# Minibinder substitutions at a β-strand of amoebiasin-1

An aspartate midway along a β-strand, with a second aspartate two positions before it, marked the site on putative amoebiasin-1 from Entamoeba invadens. All structures and outcomes described here were computed, and none was measured in a laboratory.

Target sequence: MSLTEKNNGQTIQMTFGQKQKITLNGNPTTGYSWMVIESTGVTADIDYVQDPCEPGMCGVPGTYTITLTATQRGEGQIVLAYKRAWETKAPASKFSLKLSIL

Starting 78-residue minibinder: SRSVRLRLTKNGLELIRPDRKGKTPKEIYAEVRREVREFAERNRLNHSVVLVGNTIEIQVNGRFYRLDLKTGTFTRLQ

Modelled complex:
Amino acid sequence: MSLTEKNNGQTIQMTFGQKQKITLNGNPTTGYSWMVIESTGVTADIDYVQDPCEPGMCGVPGTYTITLTATQRGEGQIVLAYKRAWETKAPASKFSLKLSIL
Amino acid sequence: SRSVRLRLTKNGLELIRPDRKGKTPKEIYAEVRREVREFAERNRLNHSVVLVGNTIEIQVNGRFYRLDLKTGTFTRLQ
Repeated sequence: MSLTEKNNGQTIQMTFGQKQKITLNGNPTTGYSWMVIESTGVTADIDYVQDPCEPGMCGVPGTYTITLTATQRGEGQIVLAYKRAWETKAPASKFSLKLSIL
Repeated sequence: SRSVRLRLTKNGLELIRPDRKGKTPKEIYAEVRREVREFAERNRLNHSVVLVGNTIEIQVNGRFYRLDLKTGTFTRLQ
């Protein structure tokens, strides 16, 4: 089962060693990307693929895939931010989950 | 048979030898992602590998890198 932006802010149950997939929209040609700003009890693998494209075709949104792996039992958290790596201002968007890892 | 060889060191990610001849960006991305994932999972680190056109952007534990597939340039951004 894959979580989406509809699950933002929810509490999700996981078991130790479980992987949980999240899909979020984004457009990295603008310099923005999803990145981890806080994680507790999980690690995240974030990927996105956009093939080389024709001029004028590179600006379309795509989908980031984030795979969480539960690494510690107990209460956990993941907070993702959609931002440019070099900017310190508030991110354009956030996604978070509270985690109960058994 | 690998087109890109990466090494993770105490000072961060290093590109040992880029070999992009005859490889598509997606093929190079797959090798980079595999190398980064193996290191990051072994060490329980957050990581990201993103392919946009001819650029691969890499994050490992808060450090950022860029590999330009047209030029072979590998740069640490942060």

In the starting model, binder strand 3 (residues 47–52) paired with the target backbone from Ala44 to Gln50. Binder helix 1 lay alongside, its Arg33 forming salt bridges with target Asp45 and Asp47. Each variant was built on the best design so far, called the current lead, and compared with it. Substitutions always refer to the binder.

## The paired strand and its surroundings

The binder carrying Tyr29Trp/His47Ser/Val50Ala/Glu57Gln was predicted to outperform the starting design and became the current lead. In strand 3, Ser47 kept the backbone pairing and added a hydrogen bond to target Asp45, a natural partner for a hydroxyl. On the helix, Trp29 rested against target Asp47 and Val49, giving up the tyrosine's hydrogen bond. Binder Ala50 still met target Tyr48 but no longer Pro28, and Gln57 made no lasting contact. Binder Gly53 gained a backbone hydrogen bond to target Gln50, while Arg33 lost its salt bridge to Asp45. No single substitution could be credited.

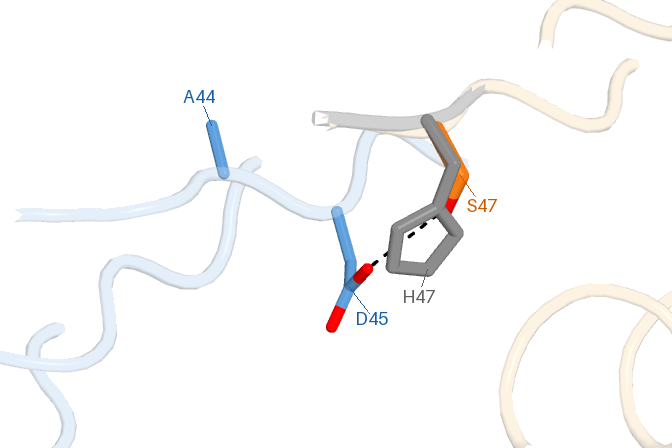
His47Ser beside target Ala44 and Asp45, with the old side chain in gray, the new one in orange and target residues in blue. Here and below, any dashes link polar atoms that lie close in one sampled model; a bond that most other predictions lack is treated as absent in the text.

Relative to the current lead, Ser47Leu/Ser48Ala/Phe74Leu seemed to disfavor complex formation in the model. Leu47 preserved the backbone pairing but could not hydrogen-bond to target Asp45, a plausible cost. Ala48 sat more closely against target Ile46, and position 74 in strand 6 stayed outside the interface. Binder Lys26, Trp29 and Arg33 lost packing against target Val49 and Asp47.

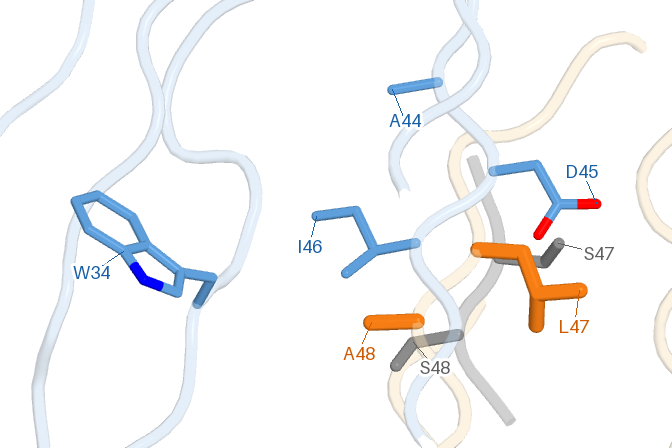
Ser47Leu/Ser48Ala with target Trp34, Ala44, Asp45 and Ile46.

Introducing Pro18Val/Gly62Asp lowered the predicted affinity. Neither position, one in strand 2 and one in a loop, engaged the target before or after, so the contacts offered no explanation.

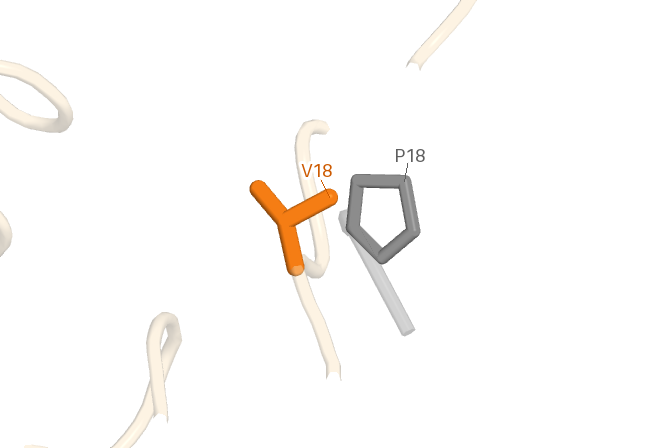
Pro18Val, with no target residue near enough to draw.

Val52Gln/Gln59Asn appeared to leave the computed affinity lower. At the end of strand 3, Val52 had nestled against target Pro28, Thr29 and Tyr48, whereas glutamine retained only Pro28, suggesting that this patch suited a compact nonpolar group. Asn59 in strand 4 lost a faint contact with target Met35. Binder Gly53 lost its bond to target Gln50, although Glu41 gained a salt bridge to target Lys19.

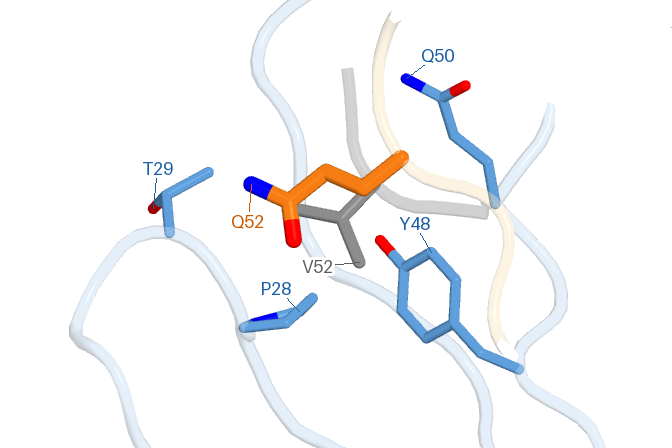
Val52Gln with target Pro28, Thr29, Tyr48 and Gln50.

The variant with Val49Ile/Leu51Val was predicted to underperform the current lead by a wide margin. Both strand 3 positions kept their backbone hydrogen bonds, and Val51 touched target Val49 as leucine had. However, binder Lys26, Trp29 and Arg33 lost their packing against the target, so the new side chains may together have altered how the helix sat.

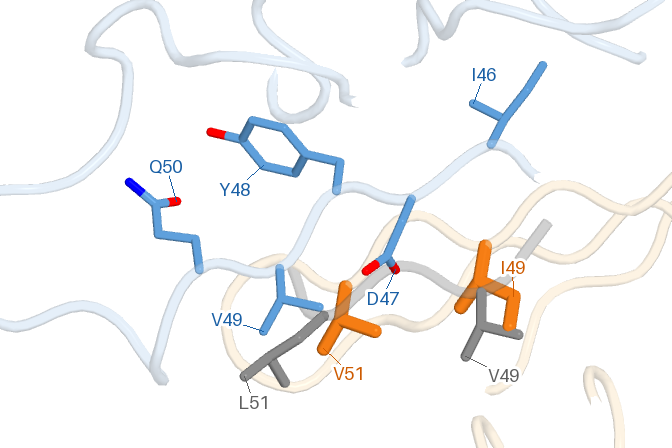
Val49Ile/Leu51Val with target Ile46, Asp47, Tyr48, Val49 and Gln50.

## The approach loop and the middle of the strand

Glu41Tyr/Asn46Ala/Val49Ala/Ala50Leu strongly disfavored complex formation in the prediction, and no reliable binding arrangement emerged. In the current lead, Asn46, in the loop entering strand 3, had touched target Val36 and hydrogen-bonded to Ser39 and the Ala44 backbone. Alanine lacked the amide for such bonds. The variant also resized two central strand residues and removed a helix charge that had lain unfavorably near target Asp45, so the cause remained open.

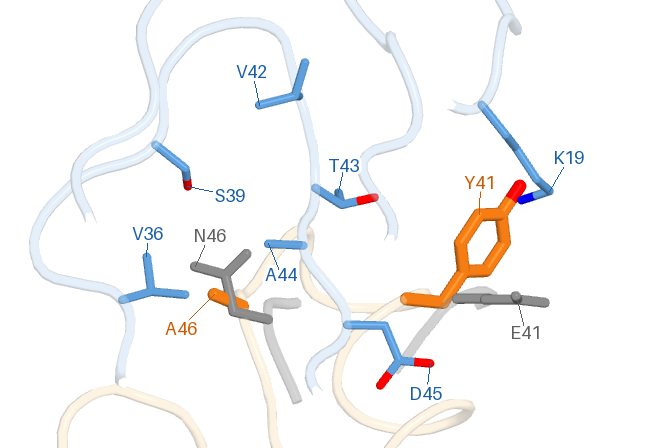
Glu41Tyr/Asn46Ala with target Lys19, Val36, Ser39 and Val42 through Asp45.

Introducing Arg37Met/Asn46His/Gln59Phe sharply lowered the modelled affinity. Met37 on the helix still touched target Asp45 but lacked the arginine's salt bridge, a likely cost even though binder Arg33 regained its own. His46 preserved the asparagine's hydrogen bonds and also reached target Thr43, while Phe59 lost a light contact with Met35. Binder Val49 lost its backbone pairing with target Tyr48.

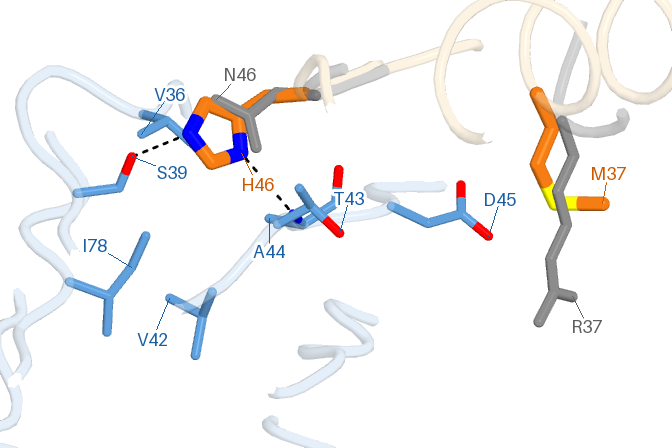
Arg37Met/Asn46His with target Val36, Ser39, Val42 through Asp45, and Ile78.

Arg44Met/Leu45Asn/Val49Ala appeared to leave the predicted affinity much lower. In the loop, Met44 settled against target Thr71, which arginine had only grazed, and Asn45 remained marginal. Ala49 kept the backbone pairing, but binder Lys26 lost target Val49 and Gly53 lost its bond to Gln50. Alanine favors β-structure less than valine does and may have supported the strand poorly.

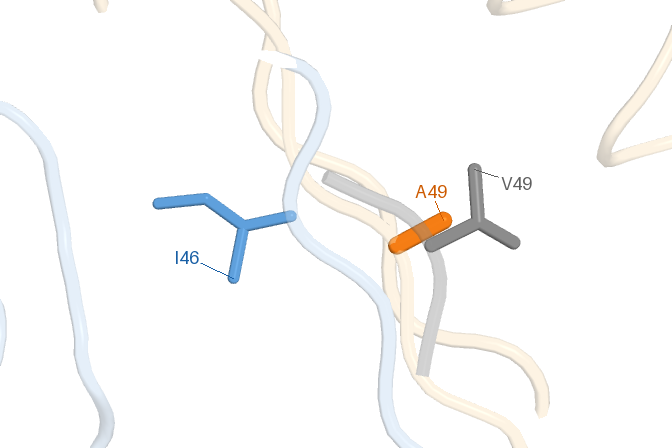
Val49Ala with target Ile46.

The binder carrying Ser47Gly/Val49Trp was predicted to fall far short of the current lead and could not be placed reliably on the target. Both positions had paired with the target backbone. Glycine removed the hydroxyl that bound target Asp45 and added flexibility, while tryptophan added considerable bulk. Either could have disturbed the pairing.

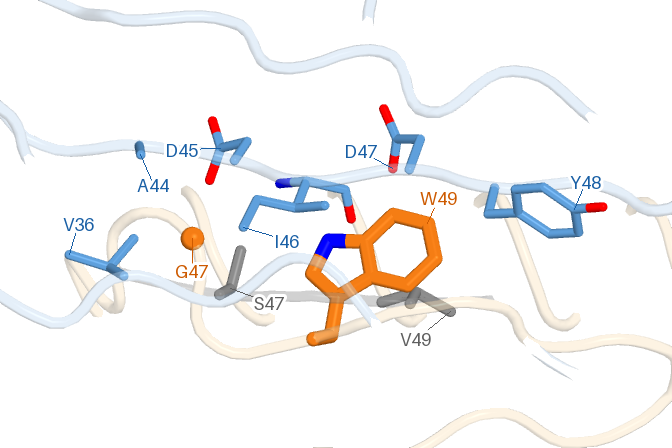
Ser47Gly/Val49Trp laid onto the earlier design's pose, with target Val36 and Ala44 through Tyr48.

Relative to the current lead, Arg44Glu/Val49Met seemed to disfavor the modelled complex. Glu44 only brushed target Thr43, and Met49 kept the backbone bonds to Ile46 and Tyr48. Binder Lys26, Trp29 and Gly53 lost contacts with target Val49, Asp47 and Gln50, respectively. Without valine's β-branch, methionine may have held the strand less firmly.

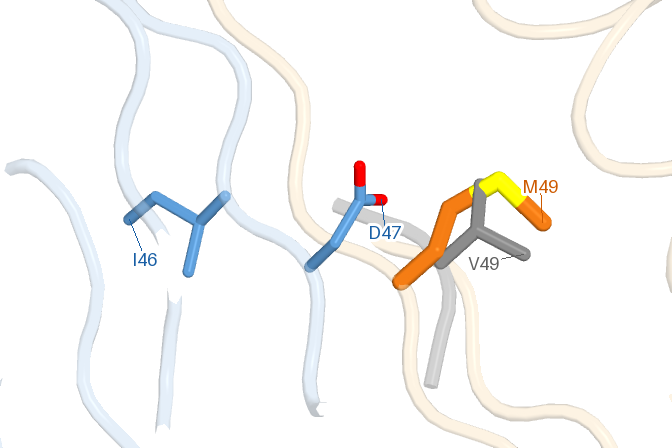
Val49Met with target Ile46 and Asp47.

## The helix and the strand beside it

Introducing Lys26Arg/Ser48Ala/Val49Ile raised the predicted affinity, and this variant became the current lead. Helix residue Arg26 traded the lysine's contact with target Val49 for a salt bridge to Asp51. Ala48 lay against hydrophobic target Ile46, which serine had scarcely reached, and β-branched Ile49 maintained the pairing. Binder Glu41 also no longer sat near the like charge of target Asp45. Ala48 and Ile49 had each appeared in a poorer variant, so their effects probably depended on the accompanying substitutions.

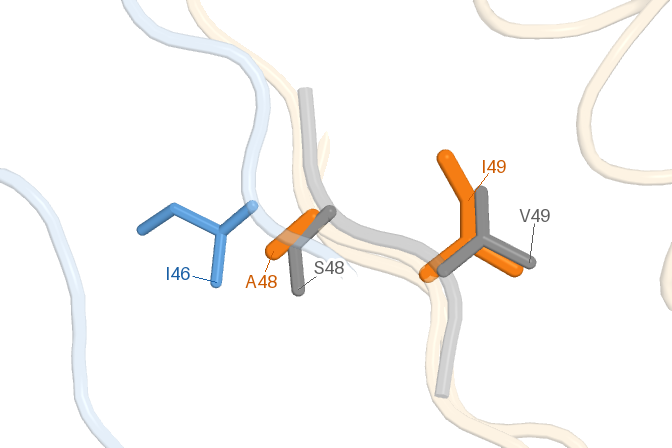
Ser48Ala/Val49Ile with target Ile46.

Ile49Ala/Leu51Met appeared to leave the computed affinity lower. Both positions retained their backbone bonds, and Met51 still touched target Val49. The contacts did not explain the decline, although it fitted the earlier results with alanine at binder position 49.

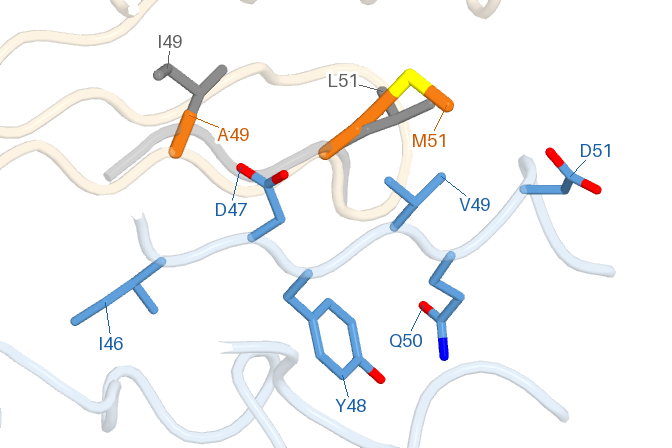
Ile49Ala/Leu51Met with target Ile46 through Asp51.

The variant with Arg33Lys/Asn46Val/Ile49Val/Gly53Ala was predicted to bind far more weakly than the current lead. Lys33 preserved the salt bridge to target Asp47. Val46 still touched target Val36 but could not replace the amide's bonds to Ser39 and Ala44. Binder Val49 lost its backbone pairing, Ala53 only grazed target Gln50, and Ser47 lost its bond to Asp45. Because valine had paired normally at position 49 before, the loosening may have begun in the flanking loops.

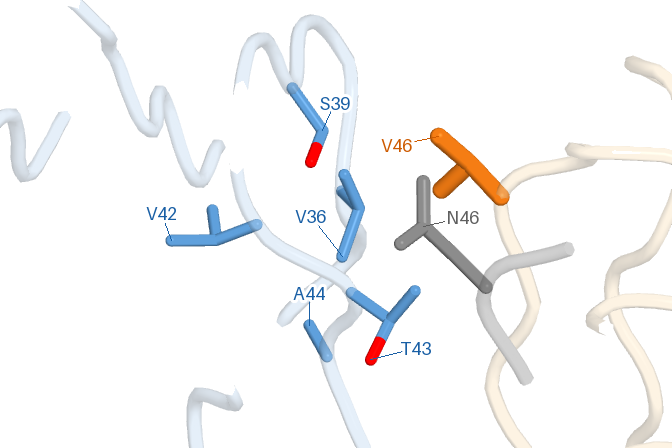
Asn46Val with target Val36, Ser39, Val42, Thr43 and Ala44.

Arg44Leu/Leu51Tyr/Gln59Met seemed to disfavor complex formation in the prediction. Tyr51 reproduced the leucine's backbone bonds and contact with target Val49, while Leu44 and Met59 stayed peripheral. Binder Trp29 lost target Asp47 and Phe64 lost Met35, perhaps reflecting a shift to accommodate the larger ring.

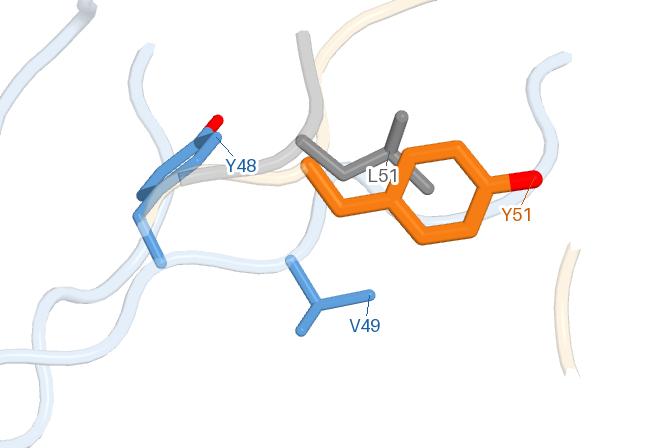
Leu51Tyr with target Tyr48 and Val49.

Introducing Arg33Asp/Leu45Arg greatly lowered the predicted affinity and left the binding arrangement uncertain. Arg33 had formed a salt bridge with target Asp47, whereas loop residue Leu45 had only skimmed Thr43. Placing a carboxylate opposite an acidic strand was the likelier cause, though it was not tested alone.

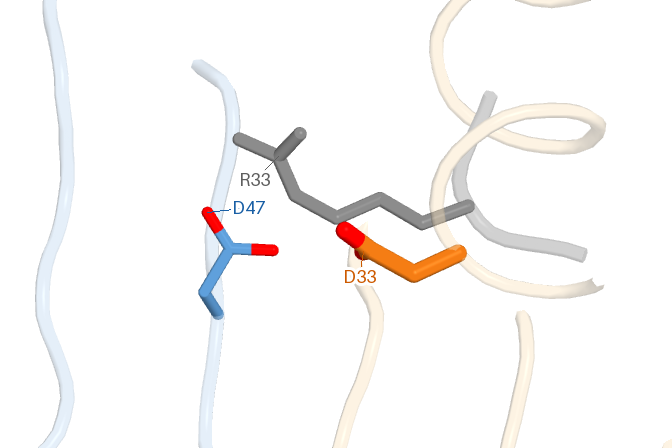
Arg33Asp laid onto the earlier design's pose, with target Asp47.

Arg37Tyr/Ile49Leu/Phe64Val appeared to leave the modelled affinity lower. Arg37 had formed salt bridges with target Asp45 and Asp47 and a hydrogen bond to the Ile46 backbone. Tyrosine touched Asp45 and hydrogen-bonded to Asp47 but offered no complementary charge. Leu49 kept the pairing, and Val64 in strand 5 retained target Ala85 but lost Met35. A new hydrogen bond from binder Gln57 to target Ser33 evidently did not compensate.

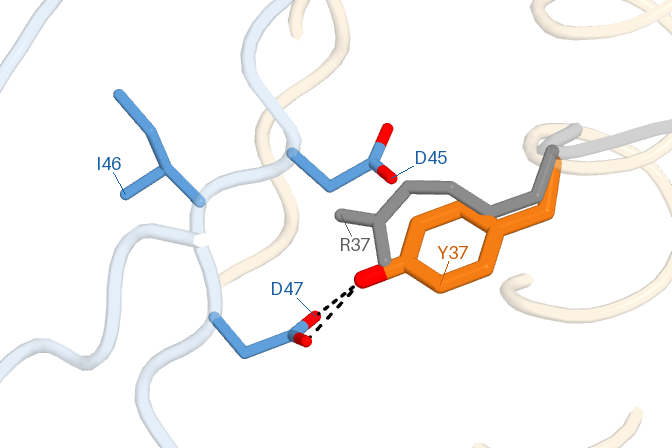
Arg37Tyr with target Asp45, Ile46 and Asp47.

## The outer strands and their links to the interface

The binder carrying Pro18Val/Val60Leu was predicted to outperform the current lead and replaced it. Neither position, in strands 2 and 4, engaged the target. Binder Val52 gained contact with target Thr29, while Trp29 lost Asp47. The effect was presumably indirect, and Pro18Val had earlier accompanied a decline, so valine could not be credited alone.

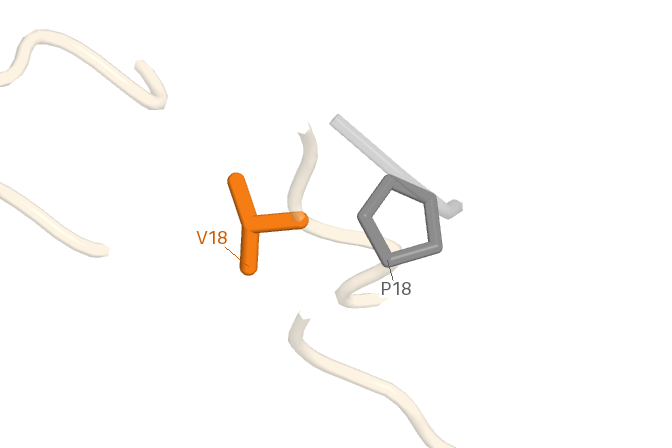
Pro18Val, with the old binder laid onto the new pose and no target residue near enough to draw.

Relative to that lead, Asn61Gly/Gly62Asp seemed to favor the modelled complex and was carried forward. This loop between strands 4 and 5 made no lasting target contact. Elsewhere, binder Arg26 gained packing against target Val49, Trp29 regained Asp47 and Gln57 hydrogen-bonded to Ser33, while Val52 lost Thr29. Gly62Asp had fared worse beside Asn61, suggesting that the turn benefited from keeping a glycine.

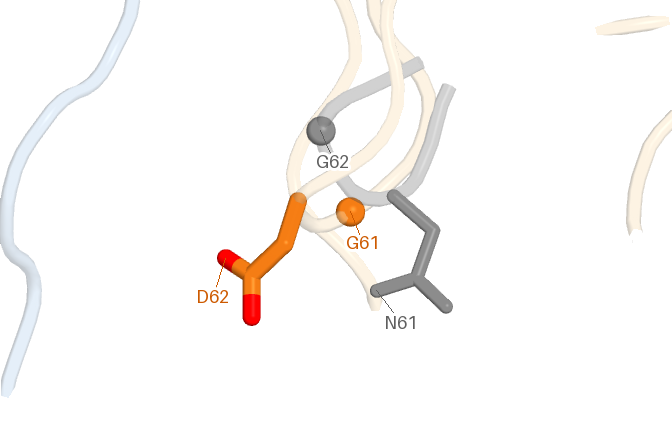
Asn61Gly/Gly62Asp, with no target residue near enough to draw.

Introducing Trp29Met/Arg37Met/Gln59Val/Phe64Leu sharply lowered the predicted affinity, and no dependable complex was modelled. All four original residues had engaged the target. Trp29 had covered target Asp47 and Val49 and hydrogen-bonded to the Tyr48 backbone, and Arg37 had bridged Asp45 and Asp47. Gln59 had bonded to the target Val36 backbone, and Phe64 had rested on Met35 and Ala85. The nonpolar replacements could not supply those polar bonds, and both aromatic rings were gone.

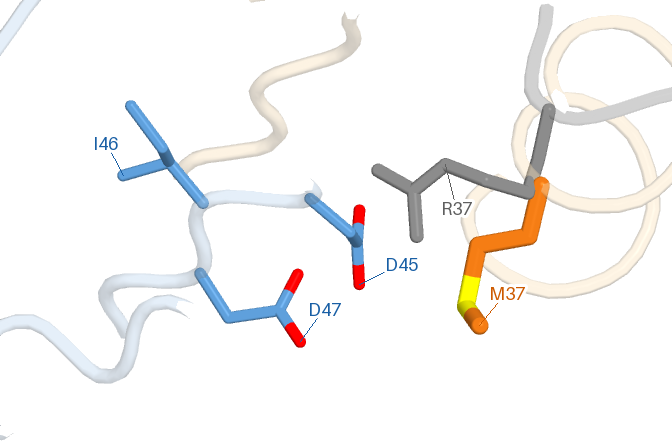
Arg37Met with target Asp45, Ile46 and Asp47.

## What the predictions favored

The best design overall combined Pro18Val/Lys26Arg/Tyr29Trp/His47Ser/Ser48Ala/Val49Ile/Val50Ala/Glu57Gln/Val60Leu/Asn61Gly/Gly62Asp. It was predicted to bind far better than the starting design, with a confidently modelled interface.

Final sequence: SRSVRLRLTKNGLELIRVDRKGKTPREIWAEVRREVREFAERNRLNSAIALVGNTIQIQLGDRFYRLDLKTGTFTRLQ

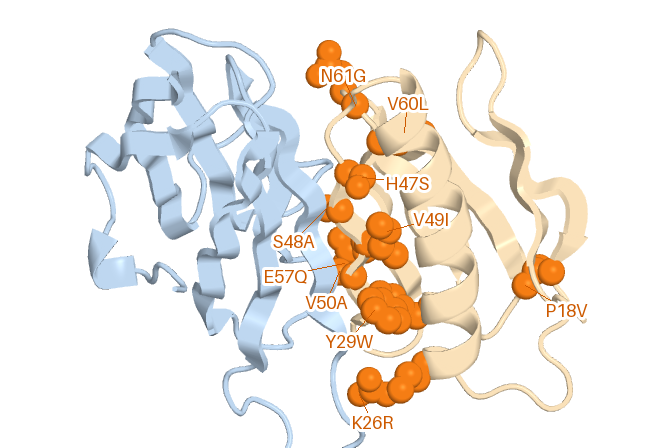
The final complex, with the target in pale blue, the binder in pale orange and side chains that differ from the start as orange spheres.

Because substitutions came in groups, individual preferences remained inferences. The predictions favored a binder strand paired with target Ala44 through Gln50, anchored by Asn46 at its entry and Gly53 at its exit. Along it, they favored a serine at 47 for target Asp45, alanines at 48 and 50 against Ile46 and Tyr48, a β-branched residue at 49, leucine at 51 against target Val49, and valine at 52 against Pro28 and Tyr48.

On the helix, the models favored arginines at 26, 33 and 37 facing target Asp51, Asp47 and Asp45, with Trp29 across target Asp47 and Val49. Binder Gln57 and Gln59 added hydrogen bonds to target Ser33 and Val36, and Phe64 covered Met35 and Ala85.

The predictions disfavored variants with an acid at binder position 33, a neutral residue at 37, no hydrogen-bonding side chain at 46 or 47, glutamine at 52, or alanine, leucine, methionine or tryptophan at 49. Intact backbone pairing alone did not preserve predicted affinity, which also appeared to depend on the helix staying seated against the target's acidic strand.